Q: A tyrosine sits midway along a helix of the target, a bacterial response regulatory domain-containing protein. What does the surface around it want from a 65-residue, three-helix minibinder?

Target: MVAQTSSGPLLIVEDDVDICEALQTYLELHGHAVRVARNGREALEQLAQPPRPALMVLDMALPVMDGHRVLTTRKASEALAQVPVIILSAGTAEMNPRDRAVYASSYNVAAFLKKPVEPRQLLEAIERFAPRPAGSQAGTFP

Starting binder: SSEERIRRLAALSPEERRRLIAEVEERYYRAMLRALGREGDREALEYMARAYRRFLEEQEARRRQ

A: Every structure, gain, loss and tie here is computed, not measured. Each mutant is compared with the parent sequence, meaning the best design so far.

Q: Does S2W+R18W+L20M+R54Q make a weaker or a stronger binder?

A: Binder S2 has no steady partner, R18 grazes target P142, L20 rests on target L29, and R54 lies against the like-charged target R120. The prediction is weaker. M20 keeps its contact, W18 grazes target F141, and W2 and Q54 hold nothing. Binder E25 loses its salt bridge to target R120, which may matter, but no single change can be blamed.

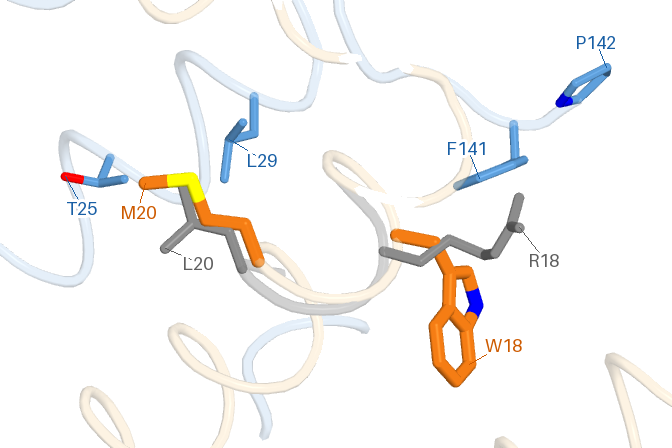
L20M and R18W near target L29, F141 and P142, with old side chains gray, new ones orange and target residues blue. These views use one predicted model apiece and draw its polar contacts as dashes; a bond that most other predictions lack is treated as absent in the text.

Q: Verdict on E25D?

A: In the second helix, E25 hydrogen-bonds to that tyrosine, target Y26, touches target P119 and pairs with target R120. The change is predicted to be detrimental. D25 keeps only the proline contact, probably because aspartate is one carbon too short to reach the other partners.

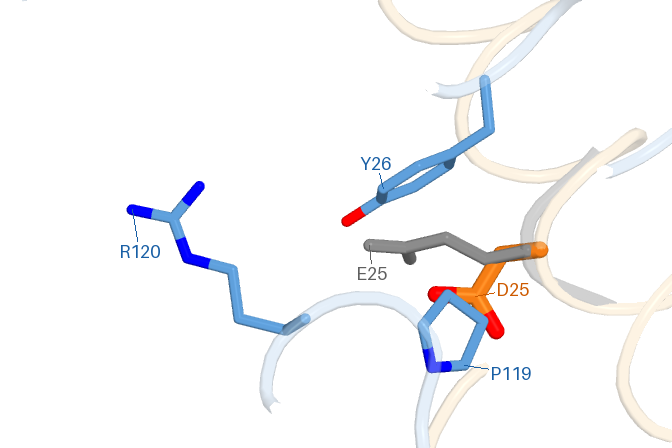
E25D beside target Y26, P119 and R120.

Q: Would dropping R18L from the panel mean missing a better binder?

A: R18 only brushes target P142, at the chain's end. No, predicted binding is about the same. L18 settles against target F141, apparently to little effect.

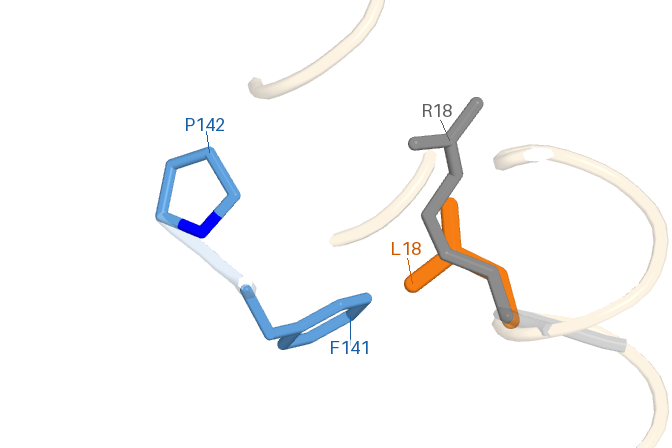
R18L with target F141 and P142.

Q: Estimate whether R17M improves, impairs or maintains binding.

A: R17, early in the second helix, hydrogen-bonds to the backbone of target L29 and lies against target F141. The change likely impairs binding. M17 only skims both, and its side chain cannot donate a hydrogen bond, which may explain the loss.

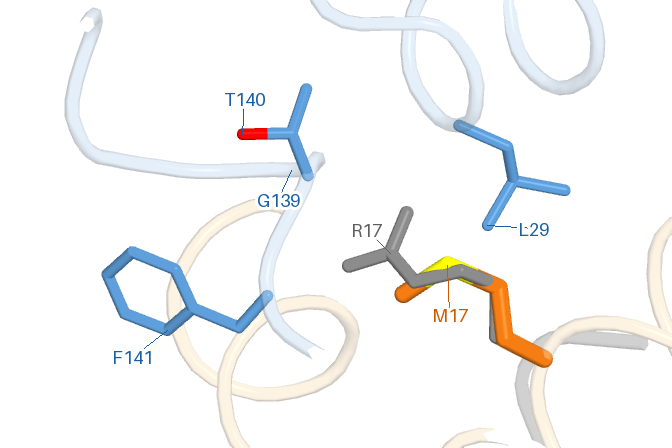
R17M near target L29 and F141.

Q: Can you tell me whether V24N weakens or strengthens binding?

A: V24 sits against target T25 and Y26. The mutant is modelled as equivalent. N24 keeps both contacts, while binder R27 gains a salt bridge to target E21. A small polar residue seems acceptable here.

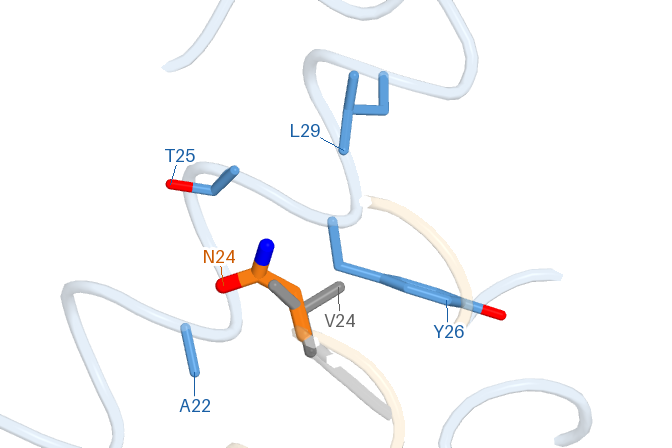
V24N facing target A22, T25, Y26 and L29.

Q: What is the verdict on L36I?

A: L36, late in the second helix, covers target loop residues K115 and P116. Detrimental, by the prediction. I36 touches the same pair, but the binder shifts, and its Y47 and R54 leave target E118 and R120. Branching nearer the backbone may fit this spot poorly.

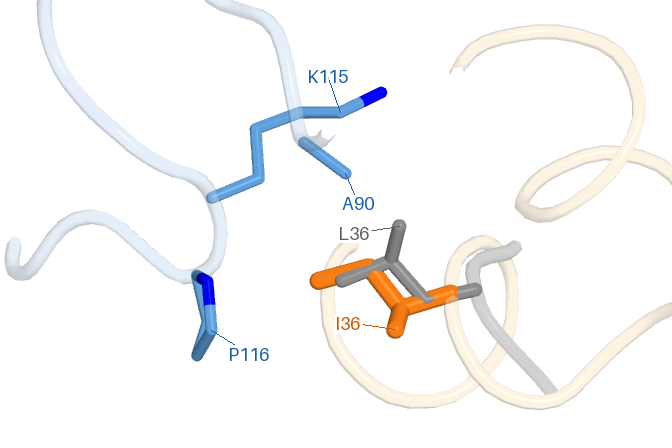
L36I against target K115 and P116.

Q: If I skip R5Y+L9H+M32V+A44D, do I miss a better binder?

A: R5 bonds with target T25 and E28, L9 touches target E28 and L29, M32 lies along target K115 to V117, and A44 has no steady partner. No, predicted binding falls sharply. In a shifted pose, Y5 touches only target T25, H9 loses contact, and V32 meets target I19 and P116. D44 bonds to the backbone of target A90 but sits near the like-charged target D59. The lost salt bridge and that repulsion are both plausible causes.

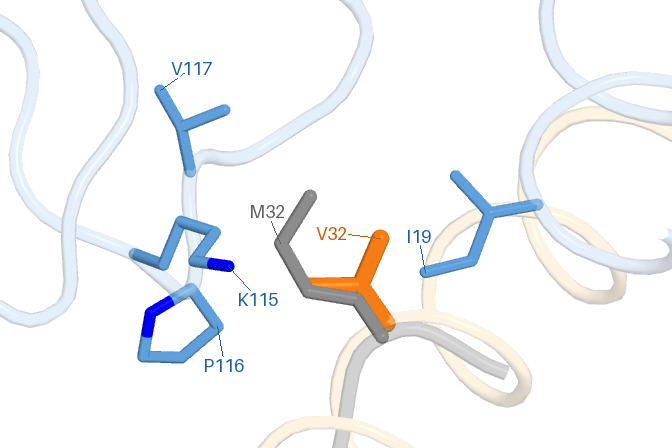
M32V among target I19, K115, P116 and V117.

Q: Does R27F improve, impair or maintain binding?

A: R27 just reaches target A22. The change likely maintains binding. F27 lies on target D18 and A22, but binder A31 loses its contact with that aspartate, so this may be an even trade.

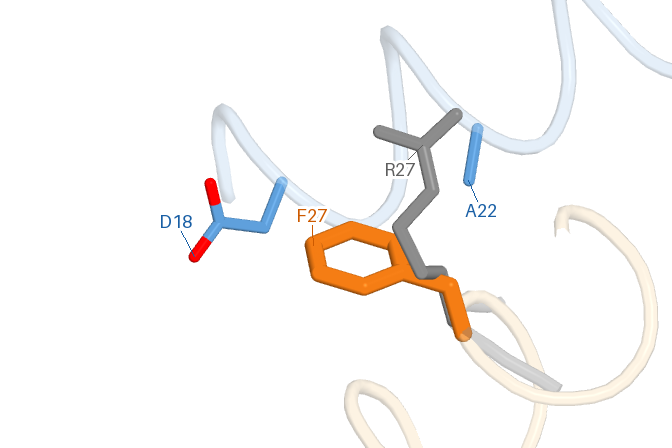
R27F beside target D18 and A22.

Q: Is S2K+R5Y+L9Y+A10L weaker or stronger?

A: All lie in the first helix, where S2 and A10 are free, and R5 and L9 together hold target T25, E28 and L29. It is predicted to be weaker. K2 grazes target Q24 and E28, Y9 keeps target L29, L10 finds target F141, and Y5 holds nothing. Losing the arginine's salt bridge is a possible cause, though this mutant does not isolate it.

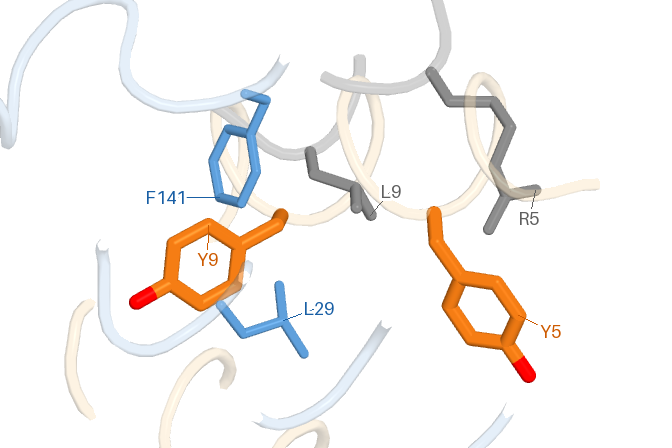
L9Y and R5Y near target L29 and F141, with the old binder laid onto the new pose.

Q: Verdict on R5Q+L9T+V24E+A35M?

A: R5, L9 and V24 line the target helix from T25 to L29, and A35 skims target D16 and I19. The computed effect is severely detrimental. The binder cannot be placed reliably, so there are no new contacts to explain it.

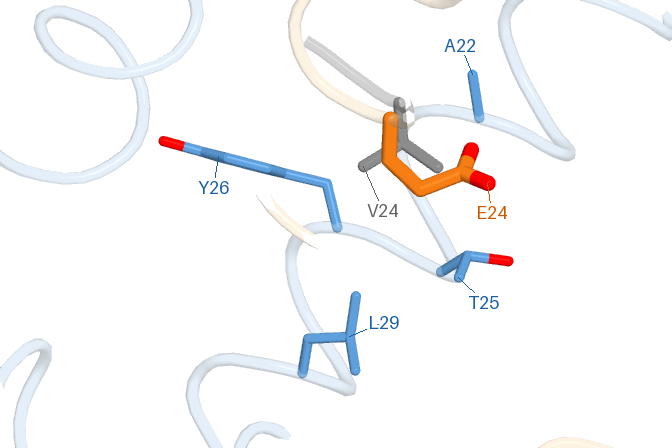
V24E with target A22, T25, Y26 and L29.

Q: Would leaving out I21F+E25W+A31I+M32I cost me a better binder?

A: I21 nestles against target Y26, L29 and H30, E25 pairs with target R120, A31 meets target D18 and I19, and M32 covers the loop around target P116. No, binding is expected to be far worse. No dependable pose emerges. Three larger side chains may crowd the contact face, but that is conjecture.

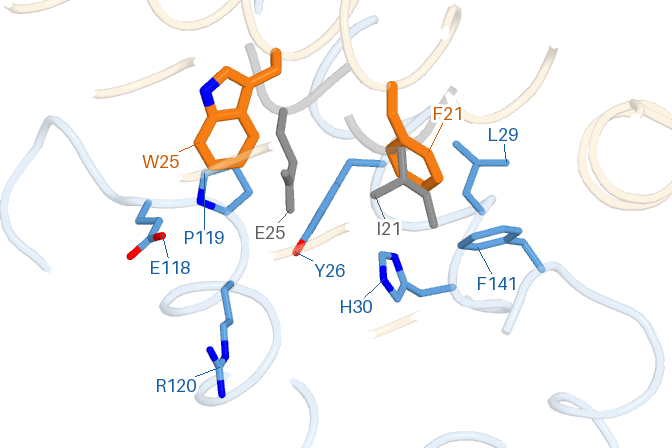
E25W and I21F near target Y26, L29, H30 and R120.

Q: What is your estimate for R5Y alone?

A: R5 hydrogen-bonds to target T25 and forms a salt bridge with target E28. The change likely impairs binding. Y5 hardly reaches either, and the binder shifts, its third helix leaving target E118 and R120 for target M60, M95 and D99. The arginine's charge pairing probably helps set the pose.

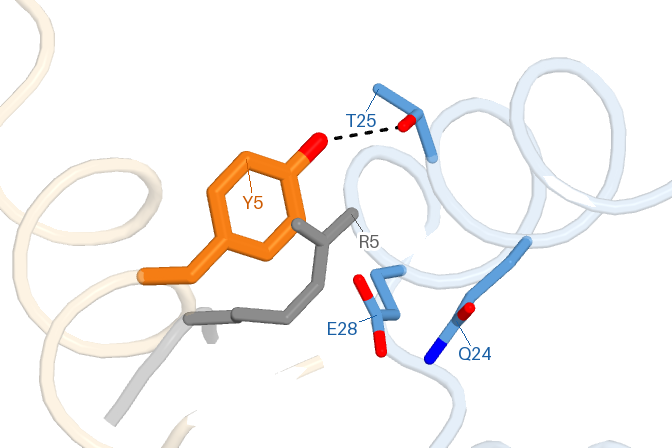
R5Y beside target Q24, T25 and E28.

Q: And does L9H alone weaken or strengthen the binder?

A: L9 rests on target E28 and L29. The prediction is stronger, and this mutant becomes the parent sequence. H9 keeps both contacts, while binder S2 gains hydrogen bonds to target E28 and the backbone of target V34. Histidine may suit this partly polar edge and let the first helix seat better.

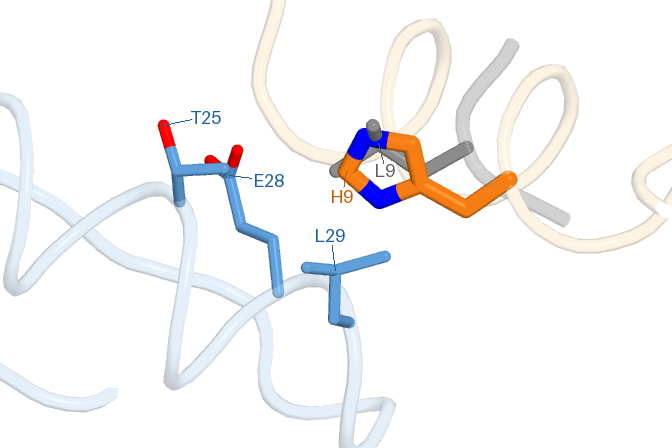
L9H against target T25, E28 and L29.

Q: Verdict on M32V by itself?

A: M32 spans target K115, P116 and V117. The predicted effect is neutral, so the parent sequence stands. V32 exchanges target V117 for I19, apparently one hydrophobic contact for a comparable one.

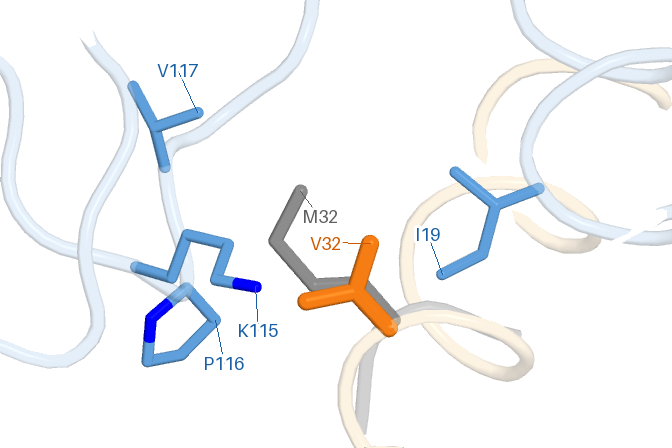
M32V between target I19 and the K115 to V117 loop.

Q: Would I miss a better binder by omitting R62K?

A: R62, late in the third helix, has no lasting target contact. No, modelled binding is about the same. K62 has none either, and the charge is unchanged.

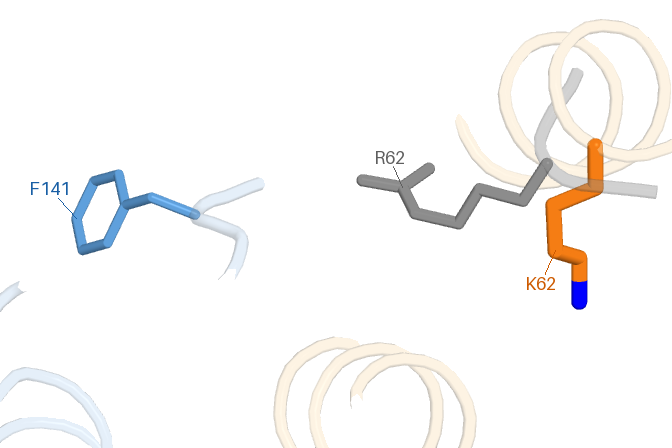
R62K shown with target F141.

Q: Estimate the effect of S2A+I21V+M32V+A35K.

A: S2 bonds to target E28 and V34, I21 meets target Y26, L29 and H30, M32 covers the target loop, and A35 brushes target D16 and I19. The set likely impairs binding. V21 keeps its partners, V32 touches target I19 and P116, and K35 pairs with target E14, D15 and D59, though close to target K115. A2 makes no bonds, and binder I6 and H9 slip off target E28. Loosening the first helix may outweigh the new salt bridges.

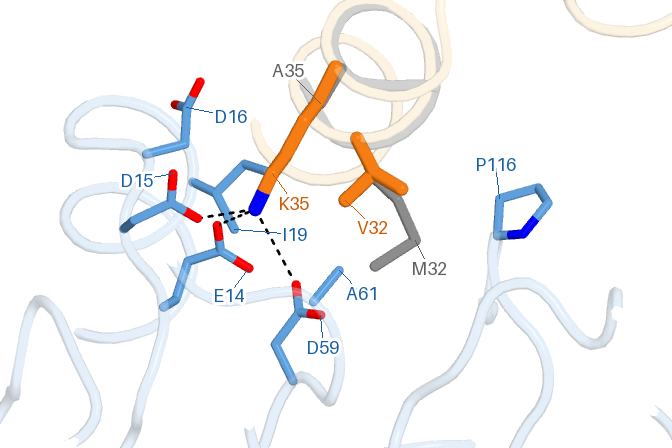
A35K and M32V near target E14, D15, I19, D59 and P116.

Q: I wonder whether I6V+M32V+G37R+A44D is weaker or stronger.

A: I6 touches target E28 and A33, M32 lies on target K115 to V117, and G37 and A44 have no steady partners. It is predicted to be far stronger, and all four changes join the parent sequence. V6 meets target E28 and G31, V32 meets target I19, and R37 stays free. D44 forms a salt bridge with target K114 and touches target P116. Binder Y28 gains a hydrogen bond to the backbone of target V117, while binder R17 and E25 lose their hydrogen bonds to target L29 and Y26.

The new salt bridge may contribute, but no change earns sole credit. M32V and A44D also appear in the much poorer mutant with R5Y, so context seems to matter.

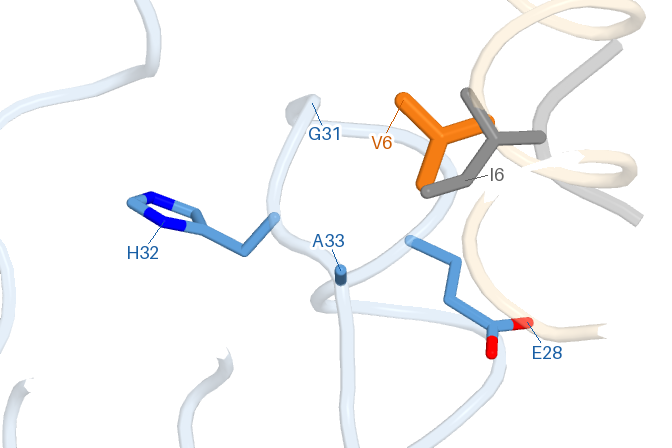
I6V beside target E28, G31, H32 and A33.

Q: Your verdict on H9Y+I21V+E39Q+Q59D?

A: H9 lies on target E28 and L29, and I21 on target Y26, L29 and H30. E39 is free, and Q59 grazes target R120. Neutral in the prediction, so none is carried forward. Y9 and V21 keep the same partners, and binder Q39 and D59 hold nothing, which probably explains the tie.

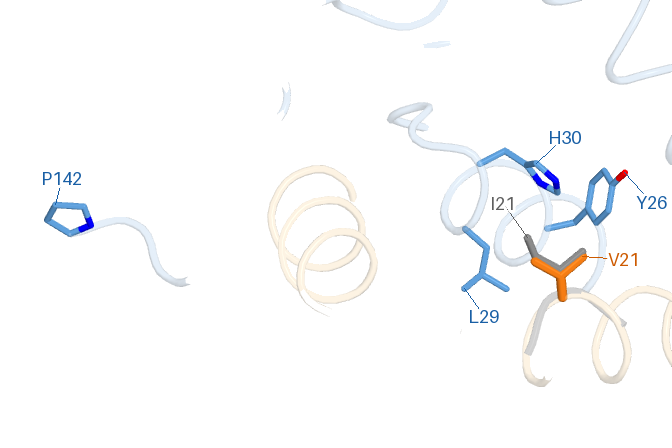
I21V among target Y26, L29 and H30.

Q: Would dropping R54E mean missing a better binder?

A: In this parent sequence, R54 forms a salt bridge with target E118. No, expected binding is about the same. E54 has no steady contact, while binder Y28 now touches target E118. That bridge appears dispensable.

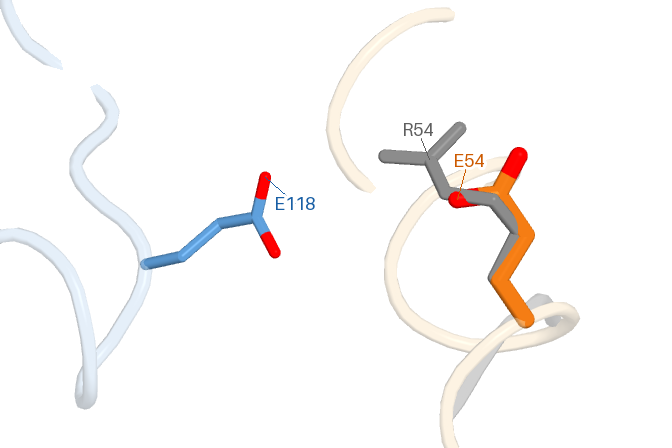
R54E with target E118.

Q: Which design comes out best overall?

A: The one carrying I6V+L9H+M32V+G37R+A44D, predicted to bind far better than the start, with a confidently modelled interface.

Its sequence: SSEERVRRHAALSPEERRRLIAEVEERYYRAVLRALRREGDREDLEYMARAYRRFLEEQEARRRQ

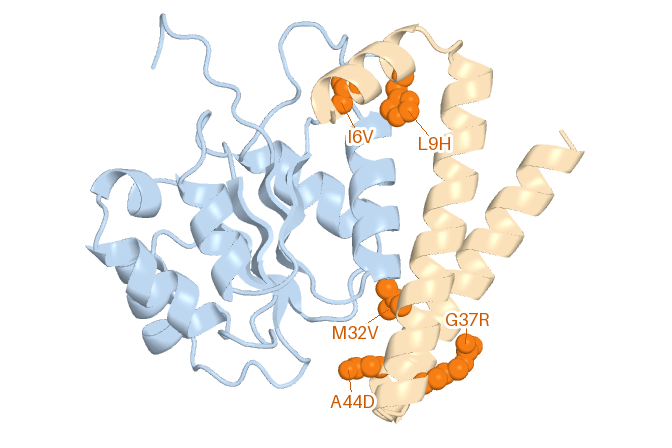
The whole final complex, with the target pale blue, the binder pale orange and side chains that differ from the start as orange spheres.

Q: So what does this target want from a binder?

A: The predictions favor a first helix seated around target E28, with arginine at binder position 5 for the salt bridge and serine at 2 for hydrogen bonds. Histidine beats leucine at 9, and tyrosine seems tolerated there when R5 is present.

Along the second helix, they favor modest side chains at 21, 24, 31 and 32 against the target helix from D18 to H30. These are mostly hydrophobic, though asparagine passes at 24. Binder Y28 spans target I19, L23 and P119, leucine at 36 covers target P116, and glutamate at 25 has the length to reach target R120.

Complementary charges ring that core in the best model: binder R34 and R38 with target D18 and D16, binder D44 with target K114, and binder E58 with target R120. None of those is tested alone, and extra contacts do not always bring a predicted gain.

The predictions argue against tyrosine at 5, methionine at 17, aspartate at 25 and isoleucine at 36, and, less specifically, against enlarging several side chains on the central face at once.